Student: The target is an anti-sigma factor antagonist from Planctomycetota, possibly a single domain of it: MTTDSLYVTREVGDVTVVSFQQSQILDAMTIERMGTTLKALIEGKANGRFVFDFSHVTYMSSSALGMLIGLQRRILQEQAQLKLCGVRDDIMEVFRITKLDTVFDIYKDIRATTEAFRKNL

The starting binder is a nanobody, numbered sequentially along its chain: QVQLVESGGGLVQAGGSLRLSCAASGYTFTDYNYGWYRQAPGKERELVAGIITGIDNTYYADSVKGRFTISRDNAKNTVYLQMNSLKPEDTAVYYCAAGPLKATVFKYWGQGTQVTVSS

A model of the two together, with the target as the first chain:
Amino acid sequence: MTTDSLYVTREVGDVTVVSFQQSQILDAMTIERMGTTLKALIEGKANGRFVFDFSHVTYMSSSALGMLIGLQRRILQEQAQLKLCGVRDDIMEVFRITKLDTVFDIYKDIRATTEAFRKNL
Amino acid sequence: QVQLVESGGGLVQAGGSLRLSCAASGYTFTDYNYGWYRQAPGKERELVAGIITGIDNTYYADSVKGRFTISRDNAKNTVYLQMNSLKPEDTAVYYCAAGPLKATVFKYWGQGTQVTVSS
Repeated sequence: MTTDSLYVTREVGDVTVVSFQQSQILDAMTIERMGTTLKALIEGKANGRFVFDFSHVTYMSSSALGMLIGLQRRILQEQAQLKLCGVRDDIMEVFRITKLDTVFDIYKDIRATTEAFRKNL
Repeated sequence: QVQLVESGGGLVQAGGSLRLSCAASGYTFTDYNYGWYRQAPGKERELVAGIITGIDNTYYADSVKGRFTISRDNAKNTVYLQMNSLKPEDTAVYYCAAGPLKATVFKYWGQGTQVTVSS
């Protein structure tokens, strides 16, 4: 399974946008590979600006949420910035119940995240 | 306005322990994330440890992992750094830092406390 089947990346100015391609983020091996490769991406761009786009994602397992927490820890360690967007209402409810809505900076879509970065928000 | 005051620094022999405290005031303590940074002479300030308050999750620089523990006491509005198995390379000024829950960059800083580890 190539990284492109898990997510695609593109640069918008100085922002790295990661768009998840899998609608259901469930499988333990997939989650581990996703976490490992995204951690390497974050490490490769110290003080980087990242957007994770969930607009294609309809379900996330508890393991996938754990992966996101691990990536946020790495973001903080690298003094980078991470914004999320495109999180469905039902997934947002899971974020709220688990208090991840207090951890992540979440926007409607990619445009809102890049505008927030441009305003140095 | 957020105010942070560090204490507990001092001189200690290698292999010893110290506990740093950071008294926080001027805001609701649980609305902020906290971290400890250090700066040795001639070096850049570096992360030591942090707390993601909303999920009570901690993280550490590789150089201190397994030796240092960050913790907090919400009743005392205080953040701690327990430093064990201290090494001369841990010698630095240690700074407490705070930022809003969703921010990934700390905005508020204490004035620091000196930790000196002798061989």

Where do they meet?

Tutor: The site includes hydrophobic helix residues of the target, such as Ile69, Leu76 and Val103, alongside polar Arg73 and Gln77. The nanobody reaches it mainly through CDR2 and CDR3. Every structure here is computed, and each effect on binding is a prediction from the modelled interface, not a measurement. Each variant mutates the incumbent, the best binder so far.

Student: What does p.Asn57Ile + p.Tyr59Trp do?

Tutor: Predicted binding is greatly reduced. In CDR2, Asn57 grazes target Ile69 and Arg73, while Tyr59 rests against target Arg73, Leu76 and Gln77. The variant has no reliable pose, and neither mutation can be blamed individually.

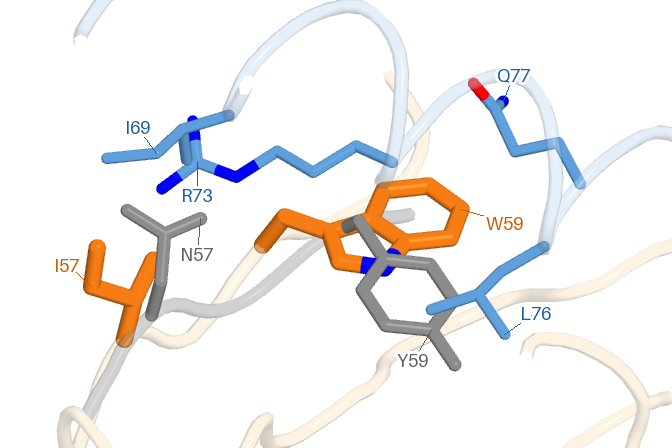
p.Asn57Ile + p.Tyr59Trp beside target Ile69, Arg73, Leu76 and Gln77, with old side chains gray, new ones orange and target residues blue. Here and below, any dashes link polar atoms that lie close in one sampled model; the description keeps to bonds found in a majority of the models.

Student: And p.Lys102Gly + p.Ala103Glu, in CDR3?

Tutor: Predicted binding is sharply reduced. Binder Lys102 lies against target Thr102, Phe104 and Asp105, and binder Ala103 brushes target Leu76. No convincing complex emerges. Losing the long side chain could be responsible, as could placing a charge near leucine.

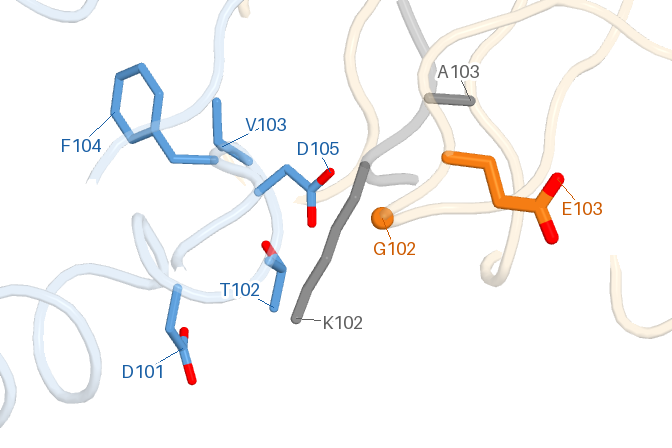
p.Lys102Gly + p.Ala103Glu laid onto the earlier pose, with target residues Asp101 through Asp105.

Student: How about p.Leu101Asp?

Tutor: It leaves predicted binding heavily reduced. Binder Leu101, in CDR3, makes only glancing contact with target Thr102 and Val103, yet with aspartate the pose becomes uncertain. So little contact does not explain the loss.

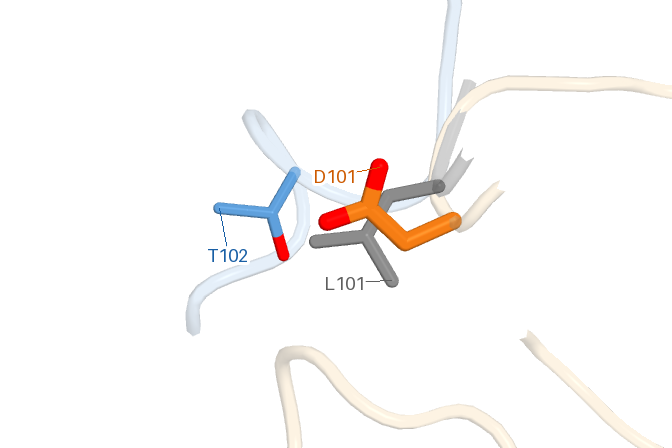
p.Leu101Asp near target Thr102.

Student: What about p.Leu101Trp?

Tutor: Predicted binding is again greatly reduced, with no dependable pose. Since a small acid and a large aromatic both fare badly, leucine may help shape the loop.

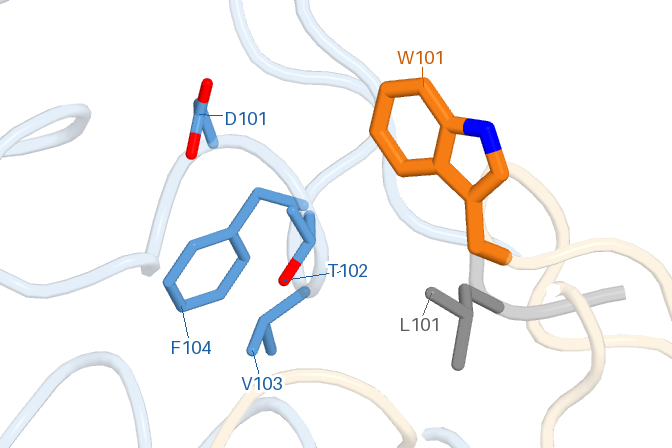
p.Leu101Trp with target Asp101, Thr102, Val103 and Phe104.

Student: What happens with p.Asn57Asp?

Tutor: Predicted binding is improved, and this becomes the incumbent. Where asparagine only skims target Ile69 and Arg73, aspartate forms a salt bridge with Arg73. The side chains are nearly the same size, so the complementary charge is the likely cause.

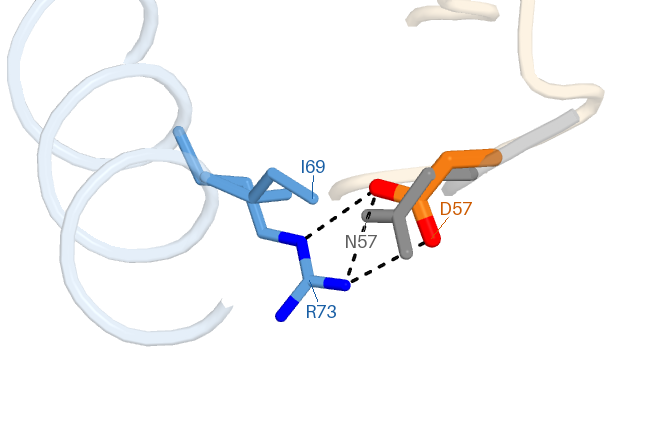
p.Asn57Asp beside target Ile69 and Arg73.

Student: And p.Thr104Ala?

Tutor: Predicted binding is reduced. Binder Thr104, in CDR3, sits against target Ile75 and Leu76 and hydrogen-bonds to the backbone of target Ala80. Alanine keeps just a faint touch on Leu76, so the lost packing and hydrogen bond probably account for it.

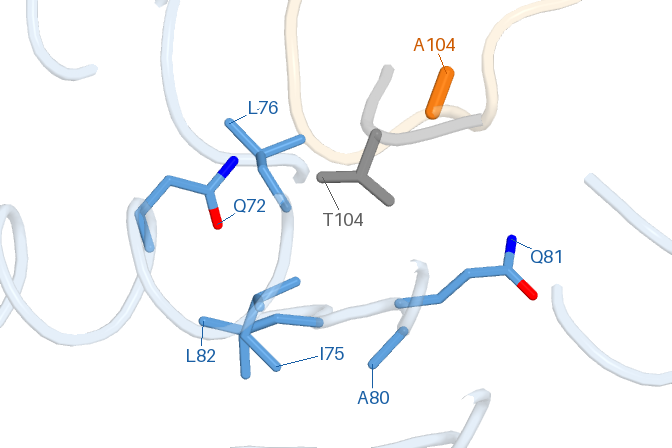
p.Thr104Ala with target Gln72, Ile75, Leu76, Ala80, Gln81 and Leu82.

Student: What comes of p.Ile52Arg + p.Lys102Tyr?

Tutor: A large reduction in predicted binding. Ile52, in CDR2, nestles against target Leu76 and Val103, while binder Lys102 runs along target Thr102 through Asp105. The variant cannot be placed with confidence. Arginine may suit that hydrophobic patch poorly, but the tyrosine could also matter.

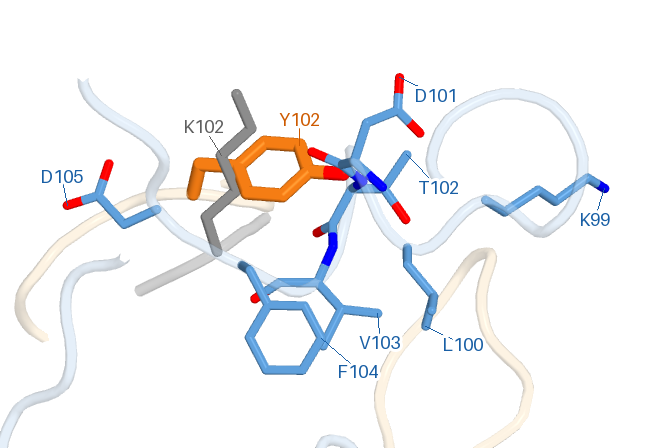
p.Lys102Tyr laid onto the earlier pose, with target residues Lys99 through Asp105.

Student: How does p.Lys102Arg + p.Val105Ile fare?

Tutor: Here predicted binding is improved, and both mutations are carried forward. Arginine keeps lysine's contacts with target Thr102 through Asp105 and adds a hydrogen bond to the backbone of target Asp101. In the same CDR3 loop, valine meets only target Gln81, whereas the larger isoleucine also reaches Gln79. Either addition, or both, may supply the gain.

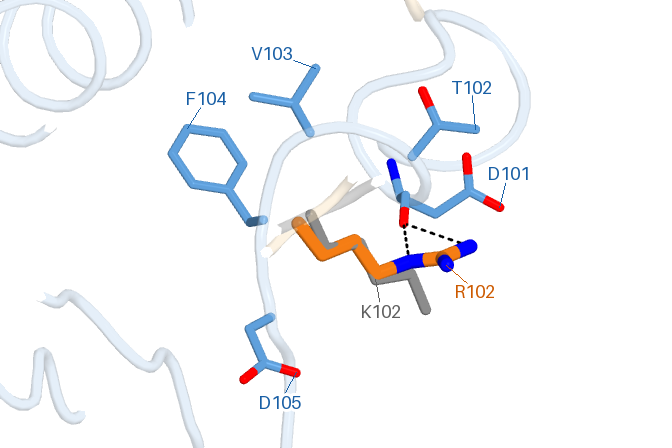
p.Lys102Arg with target residues Asp101 through Asp105.

Student: And p.Ile55Arg?

Tutor: Predicted binding is severely reduced. Ile55, in CDR2, fits against target Ile69, Lys99 and Val103, and arginine yields no trustworthy pose. A long cation plausibly clashes with a largely hydrophobic spot bordered by lysine.

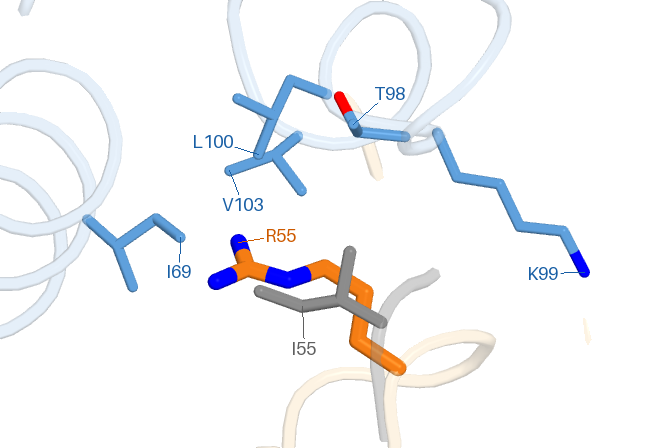
p.Ile55Arg laid onto the earlier pose, with target Ile69, Thr98, Lys99, Leu100 and Val103.

Student: What does p.Gly54Lys do?

Tutor: Predicted binding is essentially unchanged, so the incumbent stays. This CDR2 glycine scarcely meets target Lys99 and Thr102, and lysine leans on Thr102. There seems to be room here, with little reward for this added contact.

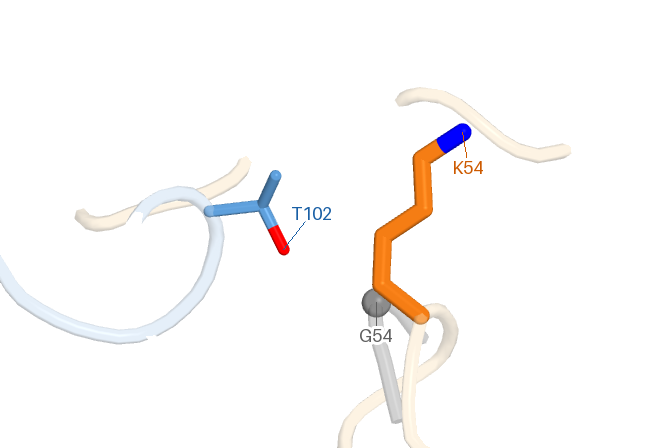
p.Gly54Lys beside target Thr102.

Student: How about p.Ile52Thr + p.Ile105Leu?

Tutor: Predicted binding is strongly reduced. In the incumbent, Ile52 contacts target Leu76 and Val103, and Ile105 contacts target Gln79 and Gln81. The variant lacks a credible pose. Threonine offers less hydrophobic surface and leucine branches differently, but their effects cannot be separated.

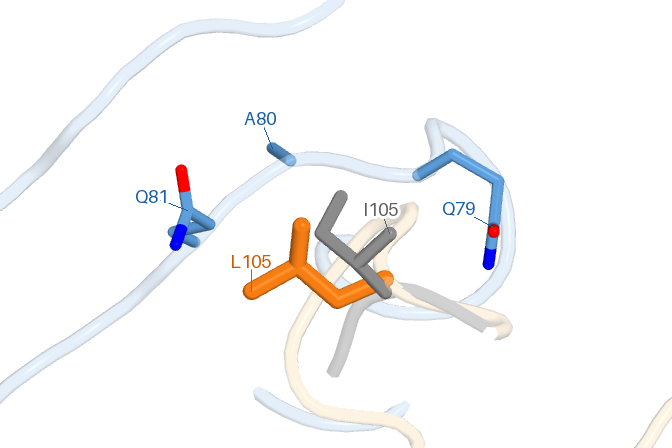
p.Ile105Leu laid onto the earlier pose, with target Gln79, Ala80 and Gln81.

Student: And p.Thr104Gln?

Tutor: It leaves predicted binding about unchanged and is not adopted. Glutamine gives up threonine's contacts with target Ile75 and Ala80 but keeps Leu76, touches Gln81, and hydrogen-bonds to Gln72 and the Leu82 backbone. Taken with alanine, this suggests the position needs packing plus hydrogen bonding, with some freedom over partners.

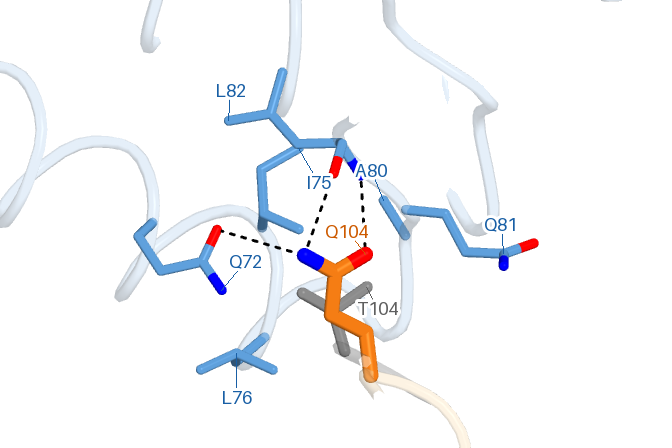
p.Thr104Gln with target Gln72, Ile75, Leu76, Ala80, Gln81 and Leu82.

Student: What happens with p.Asp57Leu?

Tutor: Predicted binding is reduced. Leucine settles against target Ile69 and Arg73, and the backbone of binder Thr58 gains a hydrogen bond to Arg73. Apparently these do not repay the lost salt bridge.

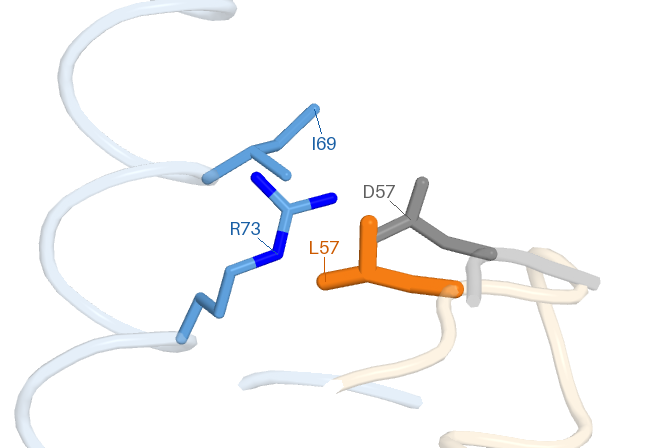
p.Asp57Leu beside target Ile69 and Arg73.

Student: And p.Asp57Phe?

Tutor: This time predicted binding is greatly reduced. Phenylalanine trades the salt bridge for the same contacts as leucine, including the Thr58 hydrogen bond, but binder Thr104 also loses touch with target Ile75. The bulkier ring may shift how the nanobody sits.

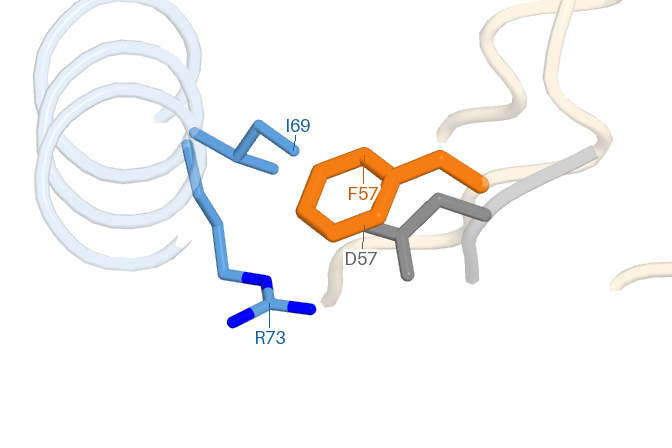
p.Asp57Phe beside target Ile69 and Arg73.

Student: What about p.Ile55Ser?

Tutor: Predicted binding is steeply reduced. Isoleucine's packing against target Ile69, Lys99 and Val103 gives way to an unresolved pose. Serine is small and polar while arginine is long and charged, so their shared shortcoming is probably the lack of a fitted hydrophobic group.

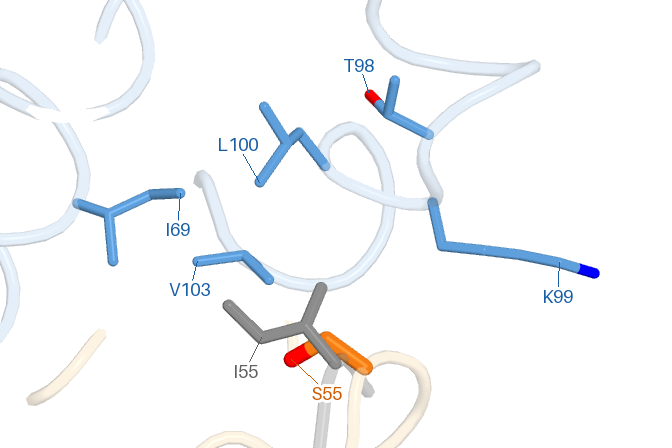
p.Ile55Ser with target Ile69, Thr98, Lys99, Leu100 and Val103.

Student: How does p.Asp57Ser + p.Arg102Gly do?

Tutor: Predicted binding is much reduced, and no reliable pose remains. The pair removes the acid that bridges to target Arg73 and the arginine that bonds to the target Asp101 backbone and lines the following residues. How much each loss costs is unclear.

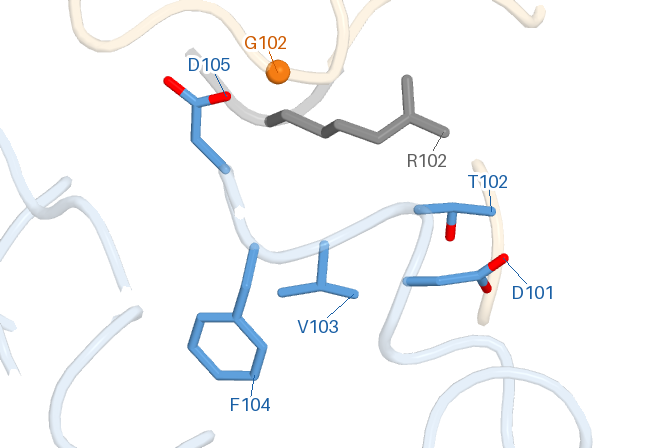
p.Arg102Gly laid onto the earlier pose, with target residues Asp101 through Asp105.

Student: And p.Tyr59Phe?

Tutor: Predicted binding is improved, making this the incumbent. Both rings lie against target Arg73, Leu76 and Gln77, so the contacts do not explain the gain. Perhaps the tyrosine hydroxyl sheds water on binding without finding a good partner.

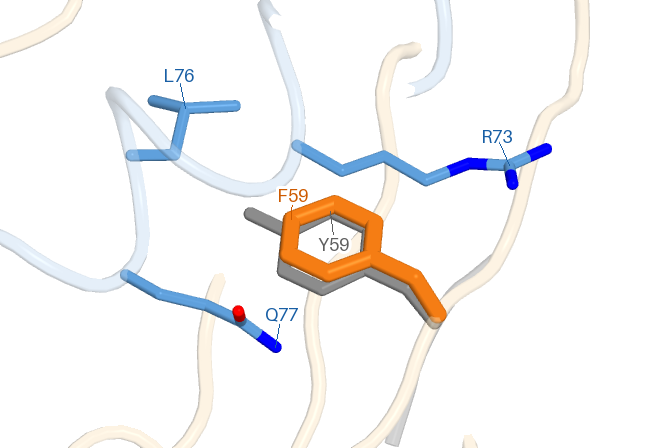
p.Tyr59Phe beside target Arg73, Leu76 and Gln77.

Student: What does p.Ile55Tyr do?

Tutor: Predicted binding is markedly reduced, a large loss. Tyrosine keeps isoleucine's contacts with target Ile69, Leu100 and Val103 but drops Lys99. Further away, binder Thr104 gains a hydrogen bond to the target Leu82 backbone while losing Leu76, and binder Ile105 loses target Gln79. The ring seems to disturb the wider fit, suggesting that shape matters here as well as hydrophobicity.

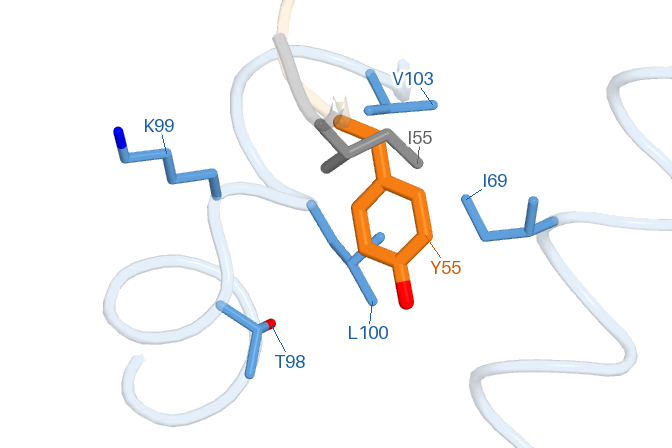
p.Ile55Tyr with target Ile69, Thr98, Lys99, Leu100 and Val103.

Student: Which design is best overall?

Tutor: The one with p.Asn57Asp + p.Tyr59Phe + p.Lys102Arg + p.Val105Ile. Its modelled interface is confident, and its predicted binding is greatly improved over the start.

Its sequence is: QVQLVESGGGLVQAGGSLRLSCAASGYTFTDYNYGWYRQAPGKERELVAGIITGIDDTFYADSVKGRFTISRDNAKNTVYLQMNSLKPEDTAVYYCAAGPLRATIFKYWGQGTQVTVSS

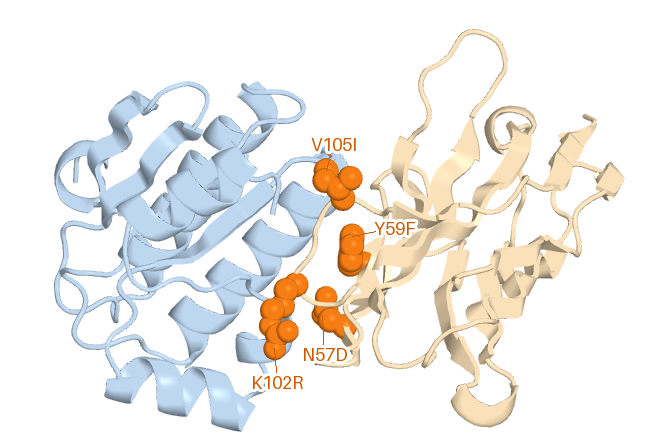
The whole final complex, with the target pale blue, the binder pale orange and side chains that differ from the start as orange spheres.

Student: So what does this target want from a binder?

Tutor: The predictions favor hydrophobic packing flanked by specific polar contacts. In CDR2, that means isoleucine at 55 against target Ile69, Leu100 and Val103, aspartate at 57 opposite target Arg73, and phenylalanine at 59 over target Leu76. Binder Ile52 also covers target Leu76 and Val103, though it is only ever changed alongside another residue.

In CDR3, they favor keeping leucine at 101 and a side chain at 104 that both packs and hydrogen-bonds, such as threonine or glutamine. Arginine at 102, reaching the target Asp101 backbone, and isoleucine at 105, against target Gln79 and Gln81, are supported as a pair.

They argue against charged, small polar or aromatic residues at binder position 55, hydrophobic replacements for Asp57, alanine at 104, and aspartate or tryptophan at 101. Both variants with glycine at 102 also fare badly, although each carries a second mutation.